The target was a winged helix DNA-binding domain-containing protein from Bacillaceae.

Target sequence: MTDKPLNKLNDLIHGKARLGIMSLLMTYGEGDFSFLKDQLGLSDGNLGAHIRKLEEAGYLDVTKLFQNRKPRTLCRLTNEGKDAYADYLATLEEMLYGKERDNHGDKN

Starting minibinder sequence: ESIKEIAAEFLEVLKSGDEEKIKKAVDSLVSAVMETDDDDEDTEVLILLLPLAVRYLLRFSQQ

Structure prediction before any mutation:
Amino acid sequence: MTDKPLNKLNDLIHGKARLGIMSLLMTYGEGDFSFLKDQLGLSDGNLGAHIRKLEEAGYLDVTKLFQNRKPRTLCRLTNEGKDAYADYLATLEEMLYGKERDNHGDKN
Amino acid sequence: ESIKEIAAEFLEVLKSGDEEKIKKAVDSLVSAVMETDDDDEDTEVLILLLPLAVRYLLRFSQQ
Repeated sequence: MTDKPLNKLNDLIHGKARLGIMSLLMTYGEGDFSFLKDQLGLSDGNLGAHIRKLEEAGYLDVTKLFQNRKPRTLCRLTNEGKDAYADYLATLEEMLYGKERDNHGDKN
Repeated sequence: ESIKEIAAEFLEVLKSGDEEKIKKAVDSLVSAVMETDDDDEDTEVLILLLPLAVRYLLRFSQQ
């Protein structure tokens, strides 16, 4: 069971871009496309693709509206997304606490 | 550059219990993660630190 702990990590969350998106949304409650793009340094297309993947998984609520005659895309985590993030964090903690191999001390 | 210095400063921010400092730390960690290579040891450290910062913030947002 413990031989491949990294395989237990949610691949949808375990990655730079999508982890960043979910972490920012957990932190701020919500964020629009411009906010996420600025924080992540991604192109429009790349960010959009990641947002779509999270939305399709049910982790993200995406609301498209107009504000001041400009389109705006608002993102928030669903309850399922928040739960998945919490599970991801719990898995990481298990890996850190219980799966450290004999690298102890050598990380000197 | 020093990921060690970033990690040490980050732990101090978490211990402070200052929500605004922790939010700023999340912003900085996200930026740092996105600038590193996927294979970099520093990326692995940053990926672990980021959700921990969020965990501490949830203590302030859970009502």

All structures and outcomes described here were computed predictions, and none was measured.

## Round 1

The starting binder, the first working design, received F10L and M34R. F10 on helix 1 had no stable target contact, whereas M34 on helix 2 lay against target K16, A17, L40 and L42. Predicted affinity was much lower, and both mutations were dropped. No reliable complex emerged, but a charged arginine probably suited this largely nonpolar patch poorly.

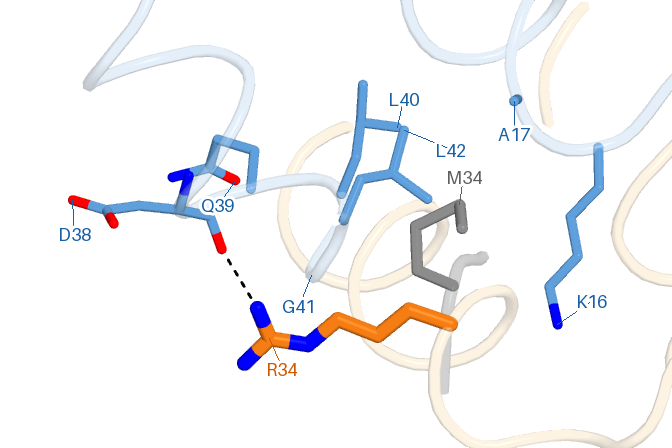
Binder M34R (old side chain gray, new orange) with target K16, A17, L40 and L42 (blue). Each close-up shows one of several predicted models, with close polar atoms joined by dashes; a bond that most other predictions lack is treated as absent in the text.

## Round 2

V30S replaced a helix 2 valine touching target L24 and L40, while R55N replaced a helix 3 arginine that contacted target L89 and formed a salt bridge with E93. The pair lowered predicted affinity and was discarded. The binder's placement was uncertain; both smaller, polar replacements may have sacrificed nonpolar packing.

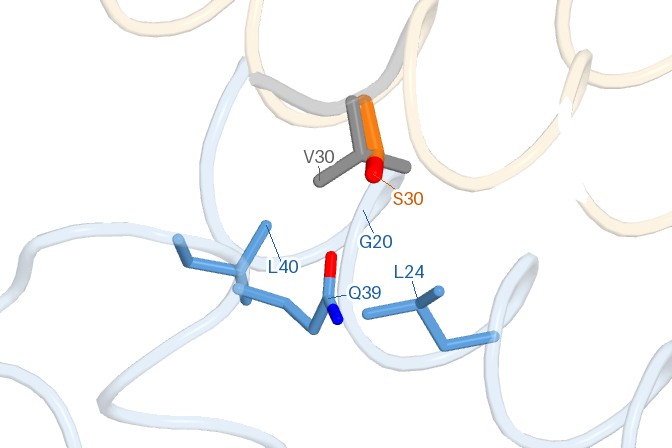
Binder V30S with target G20, L24, Q39 and L40.

## Round 3

D27E lengthened a helix 2 side chain hydrogen-bonded to target Y28, and L58A shortened one on helix 3 that touched target M26. Predicted affinity was essentially unchanged, so the working design stood. Binder E27 kept the hydrogen bond and reached target Q39, A58 lost its contact, and binder V30 gained target G20. Small gains and losses may have cancelled.

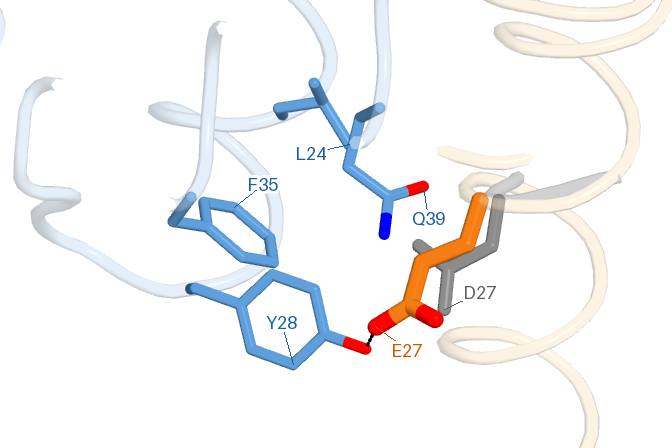
Binder D27E with target L24, Y28, F35 and Q39.

## Round 4

L50H altered a helix 3 leucine resting against target L19 and S23. With much lower predicted affinity, it was rejected. The complex could not be modelled reliably, but a rigid, polar ring was probably a poor substitute for leucine against this target helix.

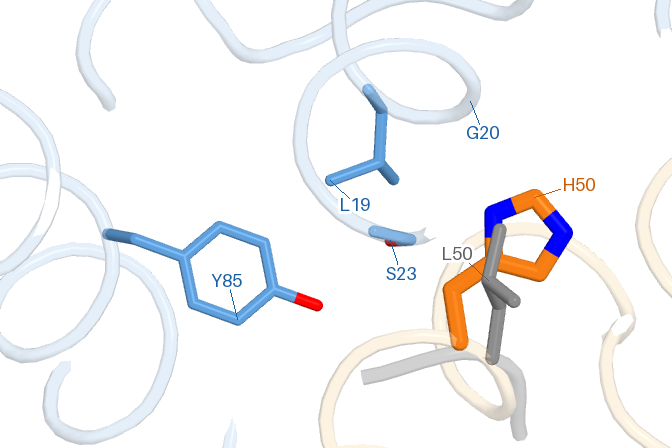
Binder L50H with target L19, G20, S23 and Y85.

## Round 5

V30A trimmed the side chain touching target L24 and L40, and L58V the one touching target M26. Predicted affinity stayed about level, and neither was kept. Binder A30 retained only target L24, V58 grazed target M26, and binder S31 gained a hydrogen bond to the target Q39 backbone. Both positions appeared to tolerate smaller nonpolar residues.

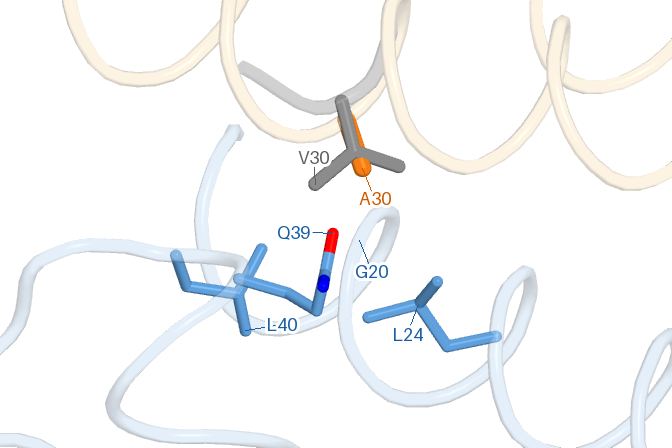
Binder V30A with target G20, L24, Q39 and L40.

## Round 6

M34R, at the target patch of K16, A17, L40 and L42, was paired with L49D, at a helix 3 position without lasting target contact. Predicted affinity fell sharply, and the variant was set aside. No dependable binding mode was found. Losing methionine could have disrupted packing, and aspartate might also have destabilized the binder helix.

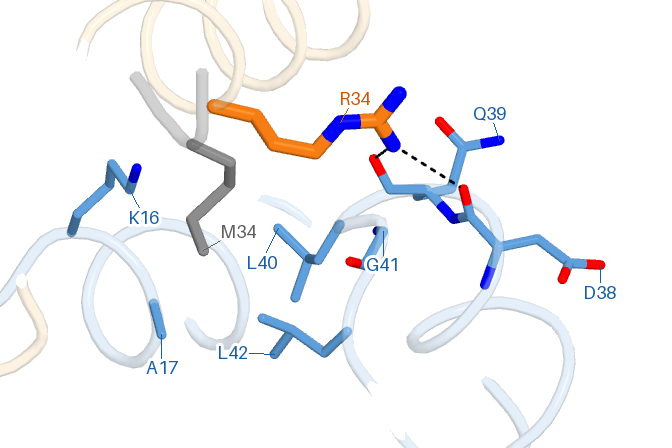
Binder M34R with target K16, A17, L40 and L42.

## Round 7

V30F and V33Y placed aromatic rings on helix 2, where the first valine had touched target L24 and L40, and the second had contacted target K16, including through a backbone hydrogen bond. Predicted affinity was far lower, leaving the working design unchanged. New contacts could not be assigned, although either ring may have crowded the interface.

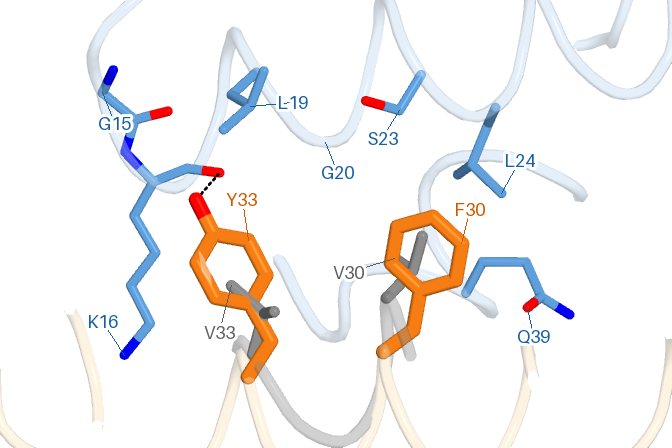
Binder V30F and V33Y with target K16, L19, G20 and L24.

## Round 8

K23R changed a helix 2 lysine beside target T27, and P51Q changed a helix 3 proline nestled against target Y85, L89 and L92. A large drop in predicted affinity ruled out the pair. The resulting geometry was uncertain. Because K23R preserved charge, the polar glutamine facing a hydrophobic surface seemed the likelier cause.

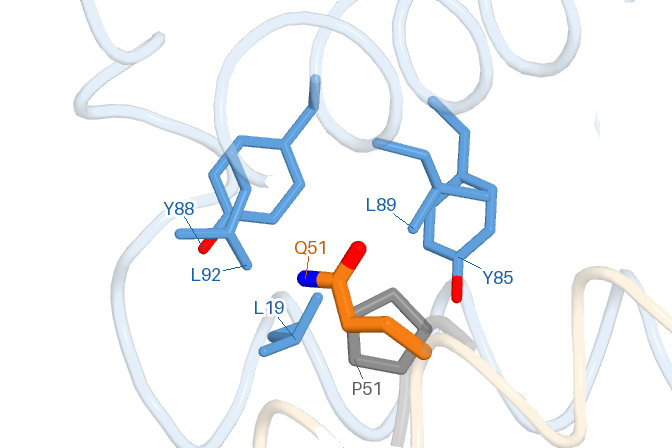
Binder P51Q with target Y85, Y88, L89 and L92.

## Round 9

Helix 3 received E44L and I47K. E44 had no persistent target partner, while I47 touched target L19. Predicted affinity was higher, and this variant became the working design.

Binder L44 now met target L6, L92 and M95. K47 lay along target H14, K16 and L19 and hydrogen-bonded to the H14 backbone. Elsewhere, binder M34 and D38 added interactions with target K16, while binder K23, D27 and V30 lost some packing. Leucine plausibly covered unused hydrophobic surface while lysine combined packing with a polar anchor, but their contributions were not separated.

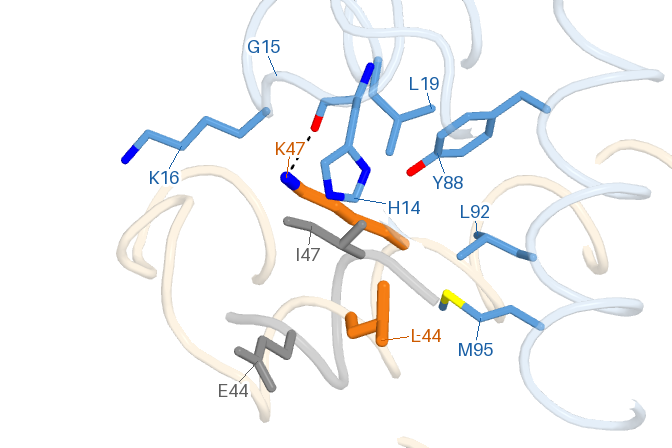
Binder I47K and E44L with target H14, K16, L19, L92 and M95.

## Round 10

M34R was tested alone, replacing the methionine that touched target K16, A17, L40 and L42 and bonded to K16 through its backbone. Predicted affinity dropped steeply, so methionine was retained. Although no trustworthy complex was obtained, this isolated the mutation's cost, consistent with a preference for a nonpolar side chain beside the target leucines.

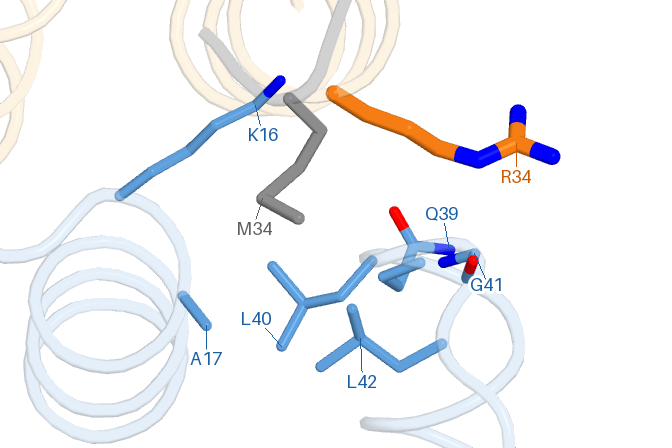
Binder M34R with target K16, A17, L40 and L42.

## Round 11

V45R changed a helix 3 valine that had no consistent target contact. It raised predicted affinity and was carried forward. R45 only brushed target L96 and Y97. However, binder D39 gained packing and a hydrogen bond with target H14, and binder L44 reached target L96, while binder R55 lost its salt bridge to target E93. The arginine's own contacts explained little, so the benefit may have been indirect.

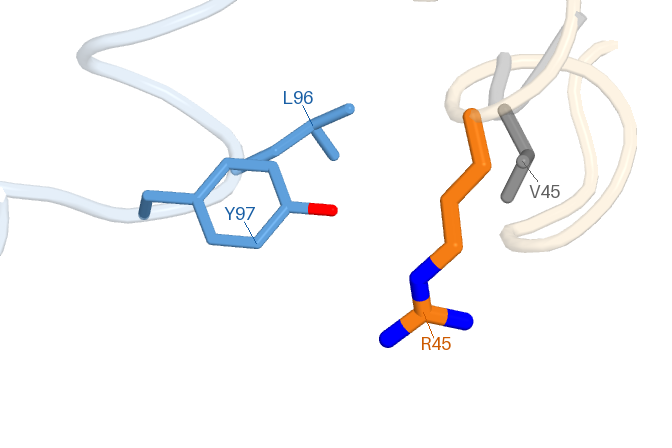
Binder V45R with target L96 and Y97.

## Round 12

V30I and R55L altered residues then touching target L24 and L89, respectively. Little changed in predicted affinity, and neither was adopted. Binder I30 contacted target S23 and L24, L55 shifted to target Y85 and A86, and binder V54 lost target S23. Packing seemed to have been redistributed without net benefit.

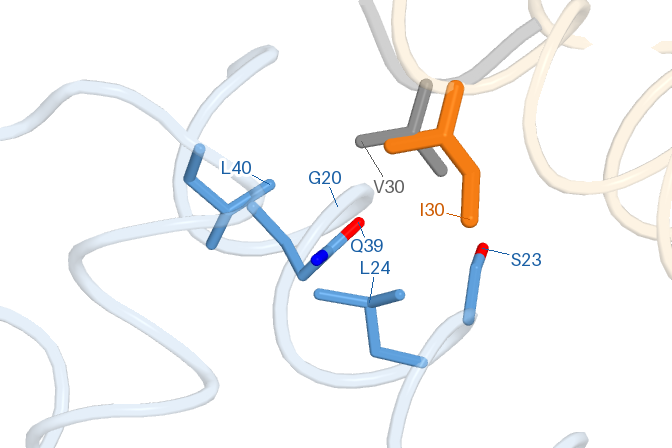
Binder V30I with target G20, S23, L24 and L40.

## Round 13

D27V replaced the aspartate hydrogen-bonded to target Y28, and L44E replaced the leucine against target L96. Predicted affinity was much lower, and the pair was dropped. Binder V27 still touched target Y28 without the hydrogen bond. E44 bonded to target H14, which lost its contacts with binder D39. Returning a charge to position 44 plausibly cost hydrophobic packing, though this round alone could not apportion the loss.

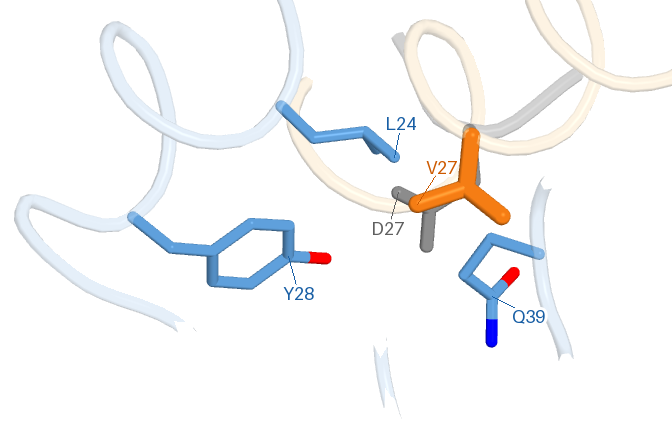
Binder D27V with target L24, Y28 and Q39.

## Round 14

D27V, again removing the hydrogen-bond partner of target Y28, was combined with K4E, at a helix 1 position lacking stable target contact. The combination gave higher predicted affinity and entered the working design. Binder V27 rested against target Y28, while E4 found no partner. Valine may have suited the aromatic ring, although an indirect effect of E4 remained possible. The result also pointed to L44E as the liability in round 13.

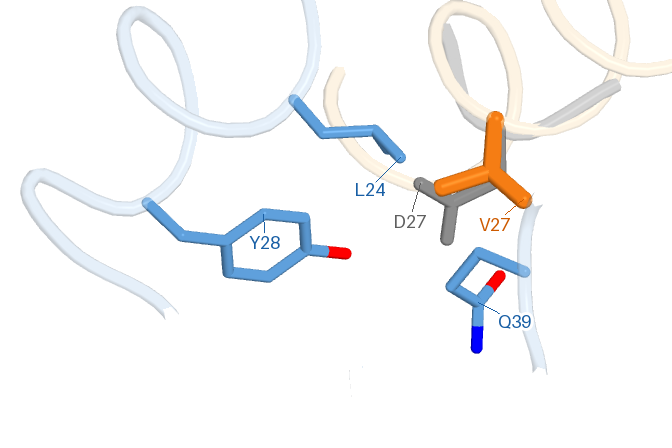
Binder D27V with target L24, Y28 and Q39.

## Round 15

M34R, at the methionine contacting target K16, A17, L40 and L42, accompanied L57H, at a helix 3 leucine touching target T27. Predicted affinity fell substantially, and neither was retained. Binder R34 kept the backbone bond to target K16 and bonded to the L40 backbone, but its packing shrank to L40 alone. H57 touched target T27 and bonded to its backbone, while binder V27 lost target Y28. The added hydrogen bonds apparently could not replace methionine's packing.

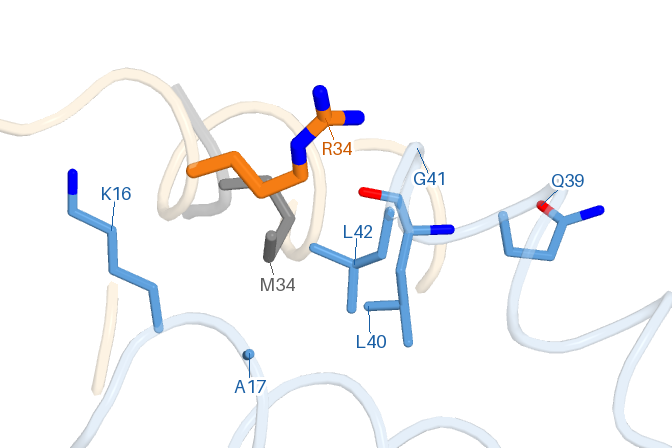
Binder M34R with target K16, A17, L40 and L42.

## Round 16

V26F enlarged a helix 2 residue against target T27, and L48I reshaped a helix 3 leucine contacting target L92, E93, L96 and Y97. The variant had far lower predicted affinity and was discarded. Its contacts remained unresolved; phenylalanine's bulk, isoleucine's branching near the backbone, or both may have spoiled the fit.

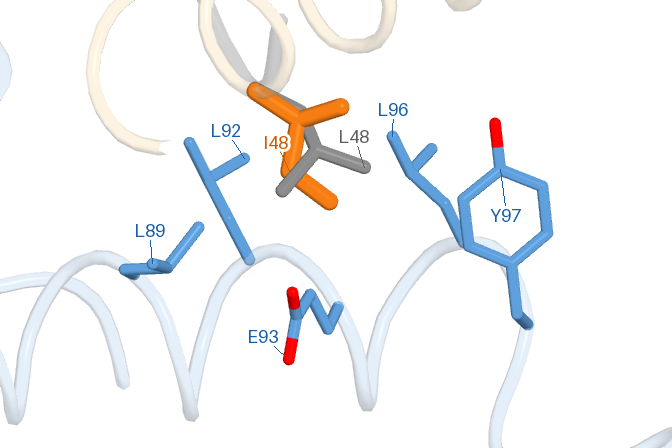
Binder L48I with target L92, E93, L96 and Y97.

## Round 17

E9S, at a helix 1 position with no regular target partner, was paired with L57H, at the leucine beside target T27. Predicted affinity was about the same, and the working design was kept. Binder H57 again touched target T27 and bonded to its backbone, while S9 stayed unengaged. This apparent tolerance of histidine suggested that M34R drove the loss in round 15.

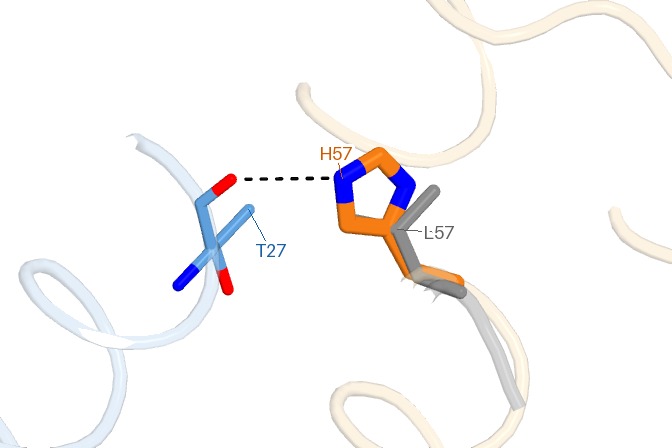
Binder L57H with target T27.

## Resulting design

The best design came from round 14 and carried K4E, D27V, E44L, V45R and I47K. Its predicted affinity was much higher than that of the starting binder, and its interface was modelled with confidence.

Final sequence: ESIEEIAAEFLEVLKSGDEEKIKKAVVSLVSAVMETDDDDEDTLRLKLLLPLAVRYLLRFSQQ

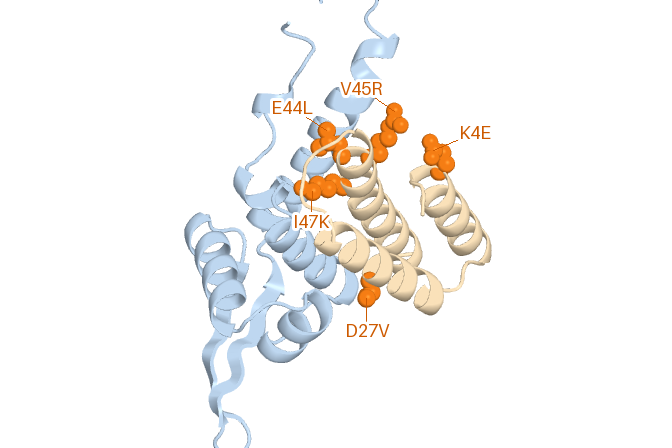
The whole final complex, with the target pale blue, the binder pale orange and side chains that differ from the start as orange spheres.

The predictions favored a largely nonpolar face on binder helices 2 and 3. Single mutations supported keeping M34 against target A17, L40 and L42, and L50 against target L19 and S23. Paired mutations suggested, less directly, leucines at binder positions 44 and 48 and a compact P51 along the target helix spanning Y85 to Y97, with modestly sized nonpolar residues at binder positions 26, 27, 30 and 33. Polar residues were accommodated near target H14, which bonded to binder K47 and D39, and target K16, which engaged the binder loop at T36 and D37. Arginine was favored at binder position 45, whereas positions 55, 57 and 58 tolerated some change.

The predictions argued against arginine at binder position 34 and histidine at 50. With less certainty, they also disfavored glutamate at 44, glutamine at 51 and bulky aromatic residues on the contact face of helix 2.